Changing a nanobody against an Actinomycetes peptide synthase

Target, a peptide synthase from Actinomycetes (possibly a single domain): MTTRPSEQVAGAGDPAPVVAKVVSEVAEVEVAPDQSFFDLGLDSIQLMDICNRLNETYGEVIDLFLLFENPTVTECAAIIREHQAAG

Starting nanobody, numbered sequentially along the chain: EVQLQASGGGLVQAGGSLRLSCAASRSIEDLLALGWYRQAPGKQRELVASIIGDDHRFYPDSVKGRFAISRDNAENTVYLQMNSLKPEDTAVYYCNTLTDSLELFWGQGTQVTVSS

In silico complex, binder last:
């Protein structure tokens, strides 16, 4: 059984909109897909909140170091896609 | 300011184990995150283990179940236990920390070489 040809895959699995929503909610501003989260002035509590919310949704997909190295919606979505493919 | 000293690298046969240590110049209890990275020749540096906050640990799929990060707050030391080592684990291993003010500090690397 694969998710690609089945009814449960299309569009609903794209993590980028979810990442954007989580970051925008925590930062209280709209975030563009390639905008660095560090341009948003986030503190450590807010970055931890982002990690926690994403991990609630997707299972343990991202930690603070990965977020620090991949600080855009596009990059975080790629990490989540890779985890989804592995699991 | 955090100064870090990684040690414990060496040559080990495939299937073997090795424990890396990373001594910090200040209390690690107050640090936001503690991590281990590795870099093989010609490859990008990659995270292999982290502790975030109190004791939340993270491992990428490539090492999950084989590597374990731990810390000893009394000794200000972070450890990486590496089991079931494979030749592809050969790399320079680095520890790092992230402070509550989001400052990132890196230790010197220690070479791990896994031979068949």
């Amino acid at each position: 059984m694969t998710t690609r040809p089945s009814e449960q895959v299309a569009g609903a699995g794209d993590p980028a909109p979810v990442v954007a929503k989580v970051v925008s909610e925590v930062a209280e501003v709209e975030v563009a897909p390639d905008q660095s989260f560090f341009d948003l002035g986030l503190d450590s509590i807010q970055l931890m909140d982002i990690c926690n919310r994403l991990n609630e949704t997707y299972g343990e997909v991202i930690d603070l170091f990965l977020l620090f190295e991949n600080p855009t919606v596009t990059e975080c979505a790629a990490i989540i896609r890779e985890h989804q493919a592995a699991g | 300011e955090v100064q870090l000293q990684a040690s414990g690298g060496g040559l080990v046969q495939a299937g073997g184990s090795l424990r890396l240590s990373c001594a910090a110049s200040r209390s690690i209890e107050d640090l936001l995150a503690l991590g281990w990275y590795r870099q093989a020749p010609g490859k990008q540096r990659e995270l292999v283990a982290s502790i975030i906050g109190d004791d939340h640990r993270f491992y990428p799929d490539s090492v999950k179940g084989r590597f374990a990060i731990s810390r000893d707050n009394a000794e200000n030391t972070v450890y990486l236990q590496m089991n079931s080592l494979k030749p592809e684990d050969t790399a320079v291993y680095y520890c790092n920390t992230l402070t509550d003010s989001l400052e990132l500090f890196w230790g010197q690397g220690t070479q791990v070489t896994v031979s068949s």

All structures and binding outcomes here are computed predictions, not measurements.

Problem 1. Give a verdict on p.Ser50Asp, p.Leu98Phe and p.Leu102Ile together: is predicted binding tighter, looser or the same?

Solution. About the same, so the starting design remains the incumbent, the best so far. The binder adopts a different pose. In CDR2, position 50 loses its hydrogen bond to target Asp63 and its contact with Phe65. In CDR3, position 98 leaves target Phe65 and Phe68 for Ser44, Ile45 and Met48, keeping Leu64, while position 102 moves from Asp43, Ser44 and Leu47 to Met48, Asp63 and Leu64. The new packing seems to offset the old.

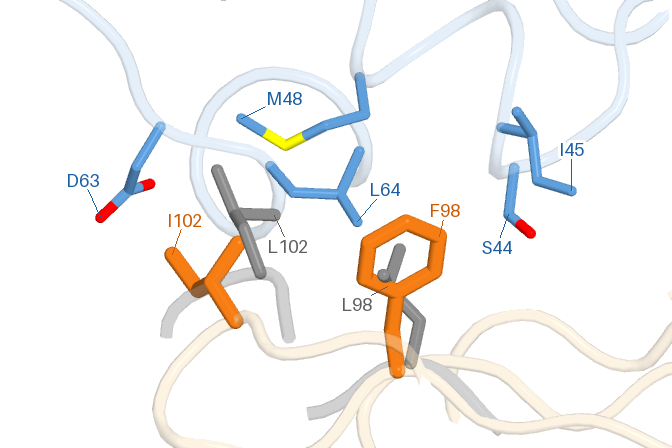
p.Leu98Phe and p.Leu102Ile near target Ser44, Met48 and Leu64, with the old binder laid onto the new pose (old side chains gray, new orange, target blue). Dashes in these pictures mark polar contacts in a single prediction; the description keeps to bonds found in a majority of the models.

Problem 2. Might the p.Phe58Val variant be expected to bind more poorly?

Solution. Yes, poorer binding is expected. The CDR2 phenylalanine lies against target Val61, Ile62, Asp63 and Leu66, whereas valine reaches only Glu60 and Asp63. The binder's framework Tyr37 also loses its hydrogen bond to target Glu69. Valine is probably too short to cover this partly nonpolar stretch.

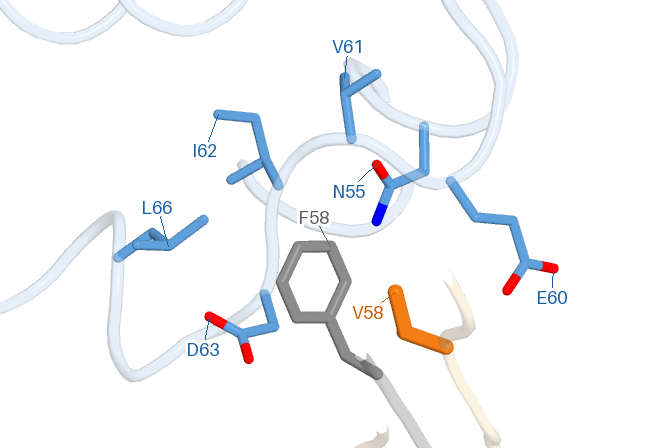
p.Phe58Val beside target Glu60, Val61, Ile62, Asp63 and Leu66.

Problem 3. Does p.Leu102Val make this a weaker binder in the model?

Solution. Yes, weaker. Valine keeps target Ser44 and Leu47 and trades Asp43 for Phe68, while binder Phe58 slips off target Ile62. Both side chains are hydrophobic, so the shorter reach is the likelier problem.

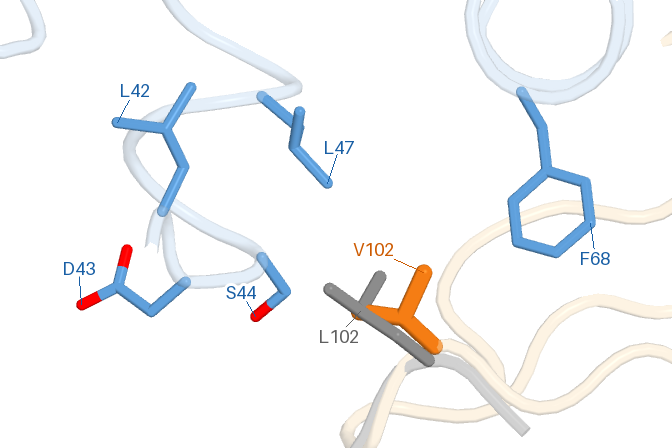
p.Leu102Val near target Asp43, Ser44, Leu47 and Phe68.

Problem 4. Would p.Ser50Asp, p.Leu98Phe and p.Leu102Arg be predicted to make the binder better?

Solution. Probably not; it looks worse. The pose shifts: Asp50 hydrogen-bonds to target Ser44, Phe98 rests on Ile45 and Met48, and Arg102 touches Met48 and forms a salt bridge with Glu60. Only position 102 differs from round 1, so arginine suits this combination less than isoleucine, perhaps because an exposed salt bridge repays little of the lost nonpolar packing.

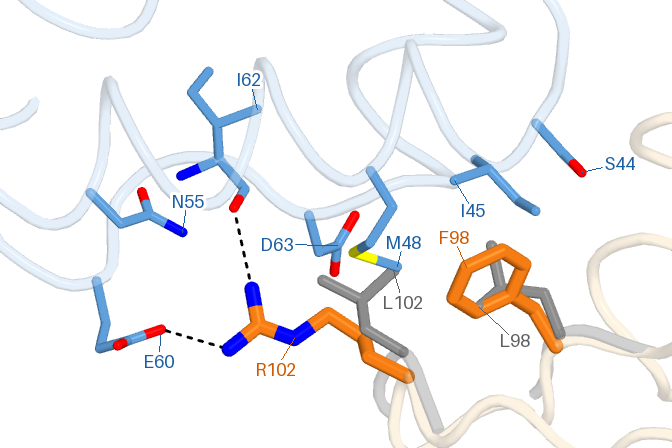
p.Leu102Arg and p.Leu98Phe near target Ile45, Met48 and Glu60, with the old binder laid onto the new pose.

Problem 5. Say whether combining p.Leu98Trp, p.Leu102Asn and p.Leu104Val raises predicted binding.

Solution. It doesn't; it lowers it sharply. No reliable pose emerges. The original CDR3 leucines together cover target Leu47, Leu64, Phe65 and Phe68. Making them bulkier, polar and shorter, respectively, plausibly spoils that fit, but no single change can be blamed.

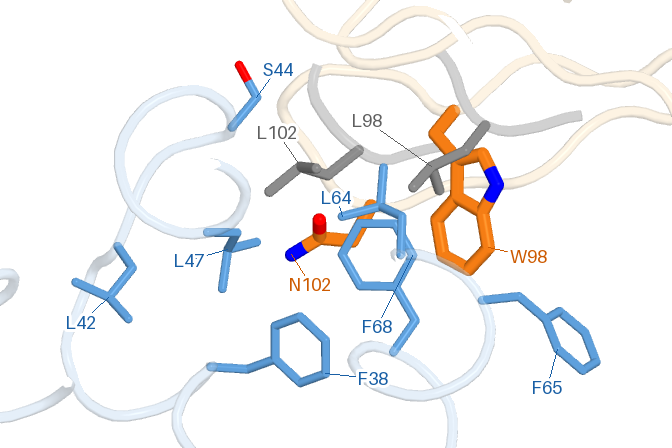
p.Leu98Trp and p.Leu102Asn with target Leu47, Leu64, Phe65 and Phe68.

Problem 6. Do p.Leu34Val, p.Leu98Ile and p.Asp100Phe make the modelled binder stick better?

Solution. Yes, predicted binding improves, and this becomes the incumbent. Val34 in CDR1 only grazes target Phe65, as leucine did, and Ile98 keeps Leu64, Phe65 and Phe68. In CDR3, position 100 exchanges a backbone hydrogen bond to target Ser44 for a glancing contact. Removing a negative charge near target Asp43 might help, but the contacts do not explain the gain or assign it to one change.

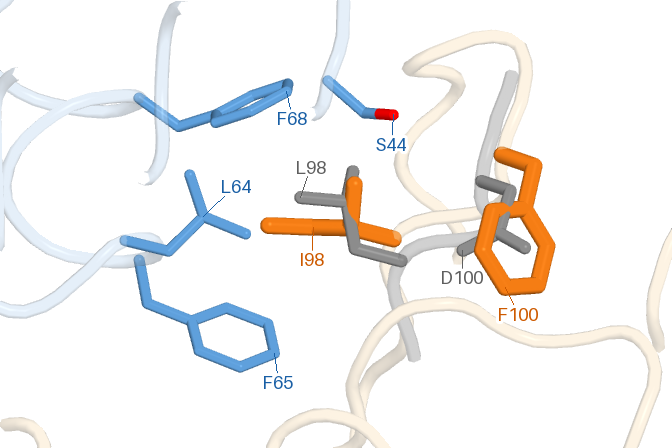
p.Leu98Ile and p.Asp100Phe near target Ser44, Leu64, Phe65 and Phe68.

Problem 7. With p.Ala33Phe, p.Phe58Ile and p.Ile98Leu, is predicted binding tighter, looser or the same?

Solution. Much looser, and the binder cannot be placed with confidence. Leucine at 98 worked in the starting design, so suspicion falls on the other changes. A large ring replacing CDR1 Ala33 may crowd target Phe65, and isoleucine at 58 may cover too little of the surface around target Val61 and Leu66.

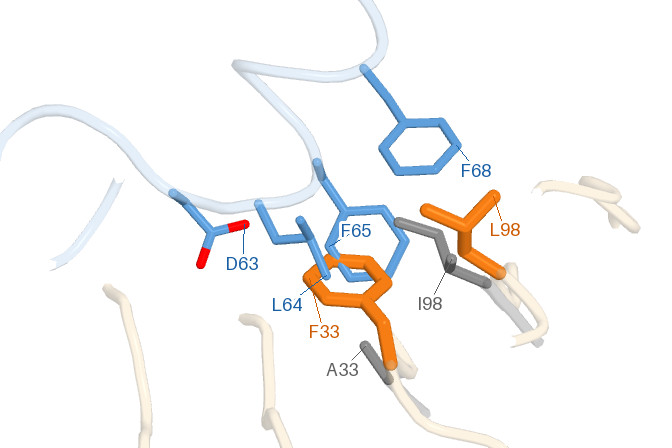
p.Ile98Leu and p.Ala33Phe laid onto the earlier pose, near target Leu64, Phe65 and Phe68.

Problem 8. Might p.Leu102Ala be expected to weaken binding?

Solution. Yes, much poorer binding is expected. The incumbent's Leu102 nestles against target Asp43, Ser44, Leu47 and Phe68. Alanine offers only a backbone hydrogen bond to Ser44. Binder Thr99 adds another and Phe100 reaches target Ile45, but these apparently cannot replace the leucine's packing.

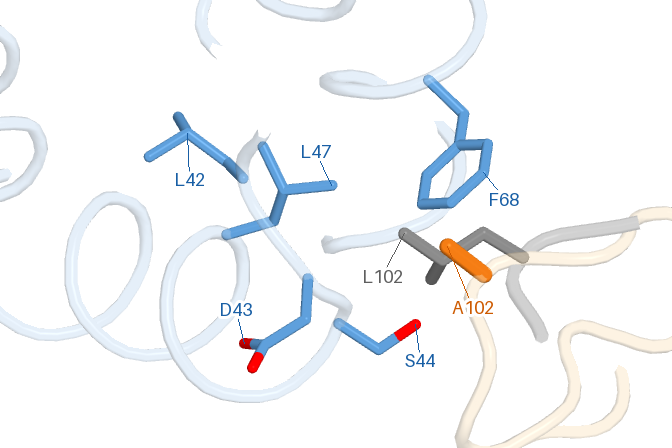
p.Leu102Ala near target Asp43, Ser44, Leu47 and Phe68.

Problem 9. Does p.Leu104Glu make this a weaker binder in the model?

Solution. Yes, far weaker. Leu104 merely brushes target Phe65 in the incumbent, and glutamate brushes Phe65 and Phe68, so lost contacts do not explain it. The likely cost is a charge that sheds water beside nonpolar rings, with target Glu69 possibly adding repulsion.

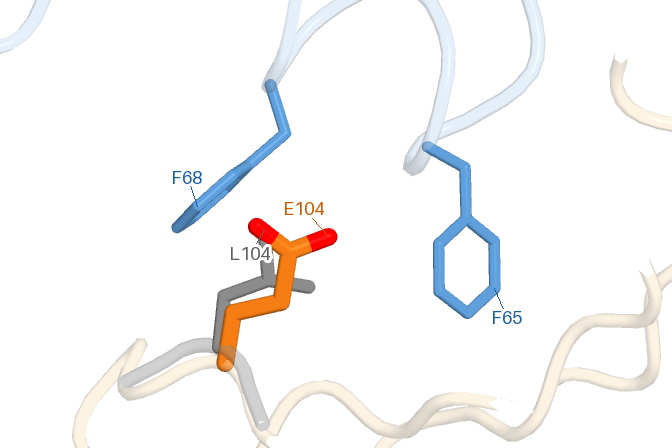
p.Leu104Glu beside target Phe65 and Phe68.

Problem 10. Would p.Gly53Ser, p.Asp54Leu and p.Glu103Gln be predicted to make the binder better?

Solution. Probably not; it looks about unchanged, and the incumbent stays. Positions 53 and 54 in CDR2 and 103 in CDR3 make no lasting contact with the target before or after, which probably explains their tolerance.

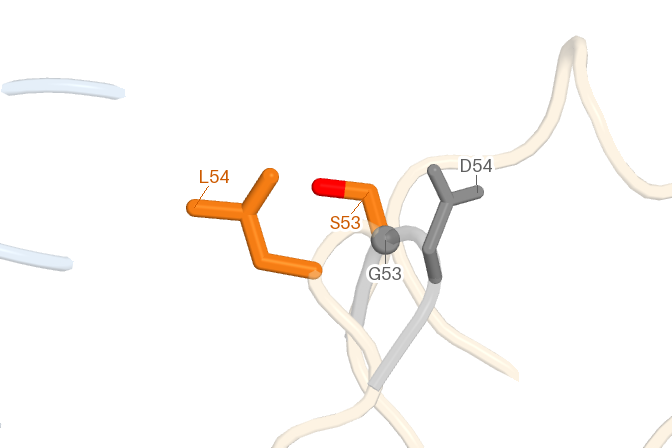
p.Asp54Leu and p.Gly53Ser, with no target residue close enough to draw.

Problem 11. Say whether p.Leu102Phe raises predicted binding.

Solution. It doesn't; it lowers it greatly. The ring keeps target Leu47 and Phe68 and reaches Phe38, but lets go of Asp43 and Ser44. Since valine and alanine also fare worse, this site seems to select for leucine's size and shape as well as its hydrophobicity.

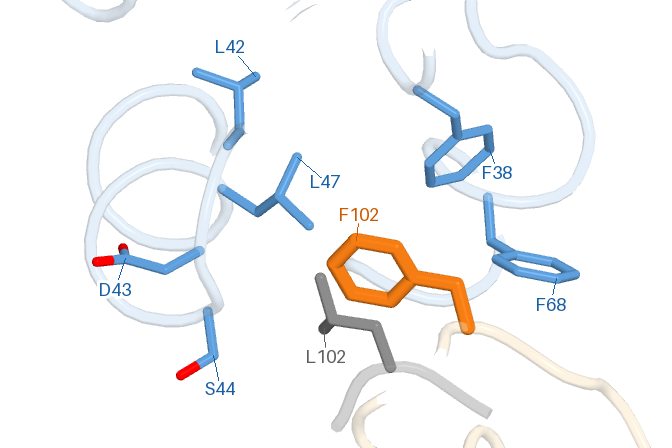
p.Leu102Phe among target Phe38, Asp43, Ser44, Leu47 and Phe68.

Problem 12. Does p.Gly35Leu make the modelled binder stick better?

Solution. No, predicted binding is far worse, with no dependable pose. Gly35, at the end of CDR1, lies just within reach of target Phe65. Its lack of a side chain probably leaves room for that ring, and leucine would take up the space.

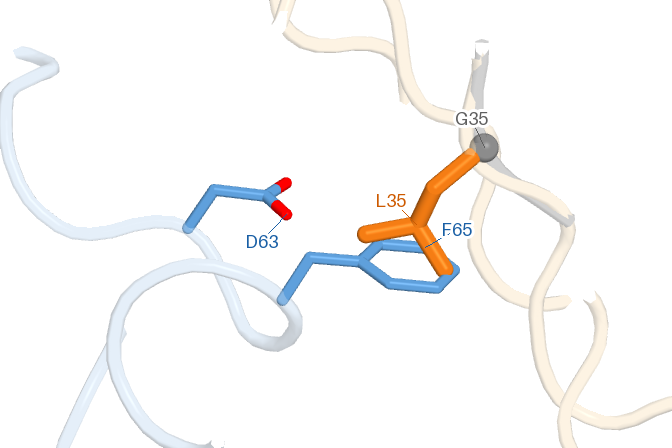
p.Gly35Leu laid onto the earlier pose, beside target Asp63 and Phe65.

Problem 13. Give a verdict on p.Ile52Asn: is predicted binding tighter, looser or the same?

Solution. Tighter, making this the new incumbent. Either side chain at this CDR2 position touches target Met48. The differences lie elsewhere: binder Leu32 gains target Ser44, Phe58 regains Ile62 and Leu104 settles on Phe68, while binder Leu47 leaves Asp63. Asparagine may let the surrounding interface seat better, though its own contacts do not show why.

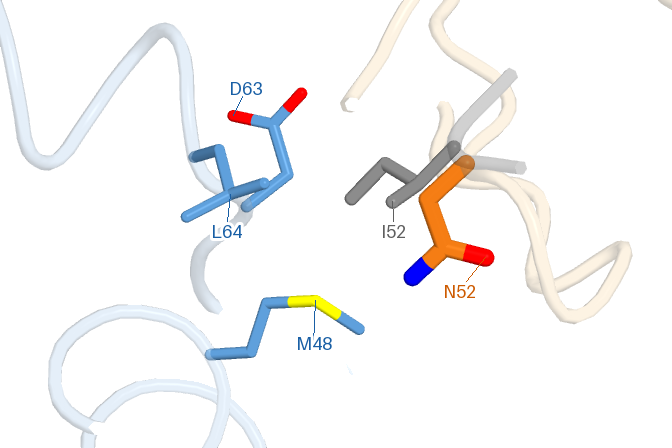
p.Ile52Asn near target Met48, Asp63 and Leu64.

Problem 14. Might a variant with p.Val34Ile, p.Asn52His and p.Phe58Gly be expected to bind more poorly?

Solution. Yes, poorer binding is expected. Ile34 still only skims target Phe65, and His52 trades Met48 for a hydrogen bond to Asp63. Gly58 gives up the ring's packing on target Glu60 through Asp63 and Leu66, leaving a faint touch on Asp63. That loss is the likeliest cause, as round 2 suggests, but is not isolated here.

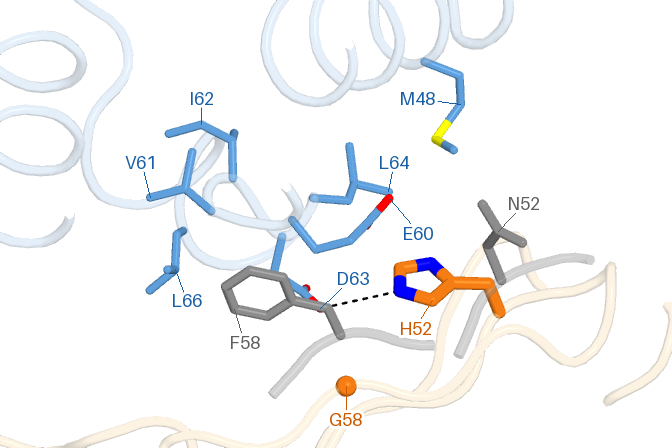
p.Phe58Gly and p.Asn52His near target Met48, Val61, Ile62, Asp63 and Leu66.

Problem 15. Does p.Glu103Arg make this a weaker binder in the model?

Solution. No, predicted binding is essentially unchanged, and the incumbent is kept. Neither side chain holds a contact with the target, so even reversing the charge seems to matter little.

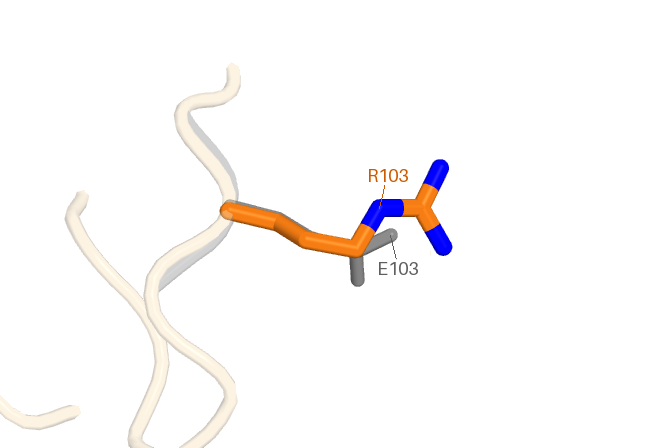
p.Glu103Arg, with no target residue near enough to show.

Problem 16. Would p.Ser101Asp be predicted to make the binder better?

Solution. Probably not; it looks much the same and is not carried forward. Although it neighbors the sensitive Leu102, this CDR3 position stays clear of the target as serine or aspartate. The added charge presumably remains in water.

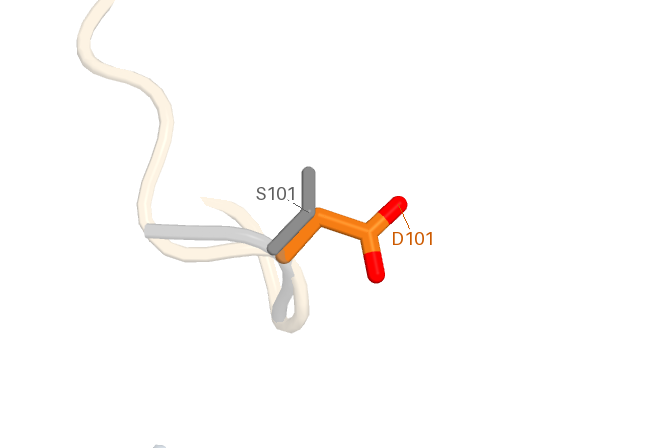
p.Ser101Asp, with no target residue in drawing range.

Problem 17. Say whether p.Phe58Arg raises predicted binding.

Solution. It doesn't; it lowers it steeply. Target Glu60 and Asp63 might seem to invite a positive charge, but arginine forms no salt bridge and keeps only a contact with Asp63. Binder Tyr37 and Leu47 also lose target Phe65, and Leu32 loses Met48. As with valine, the broad, flat ring appears hard to replace.

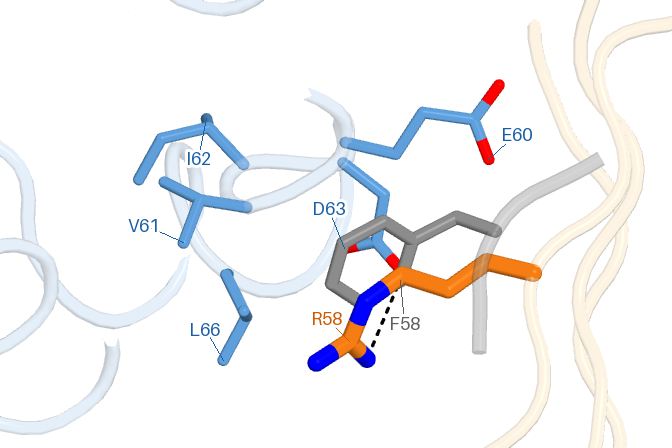
p.Phe58Arg beside target Glu60, Val61, Ile62, Asp63 and Leu66.

The best design is the incumbent from round 13, carrying p.Leu34Val, p.Ile52Asn, p.Leu98Ile and p.Asp100Phe. It has a confidently modelled interface and is predicted to bind far better than the start.

Its sequence: EVQLQASGGGLVQAGGSLRLSCAASRSIEDLLAVGWYRQAPGKQRELVASINGDDHRFYPDSVKGRFAISRDNAENTVYLQMNSLKPEDTAVYYCNTITFSLELFWGQGTQVTVSS

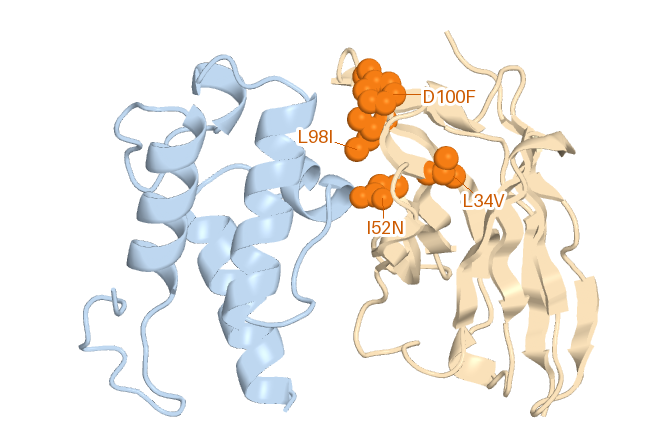
The whole final complex, with the target pale blue, the binder pale orange and side chains that differ from the start as orange spheres.

The predictions favor a close, largely nonpolar fit around target Phe65, supplied by binder Ala33, Tyr37, Leu47, Ser50, Asn96, Ile98 and Leu104. They favor glycine at 35, probably a small residue at 33, and aliphatic side chains at 98 and 104. On either side, they favor leucine at 102 against target Ser44, Leu47 and Phe68, and phenylalanine at 58 across target Val61, Ile62 and Leu66. Asparagine is preferred to isoleucine at 52, and the best design retains hydrogen bonds from binder Ser50 to target Asp63 and from Tyr37 to Glu69.

The predictions disfavor bulk at 35, a smaller or aromatic side chain at 102, losing the ring at 58, and arginine at 58 or glutamate at 104. Binder positions 53, 54, 101 and 103 tolerate the changes tried but offer no predicted gain.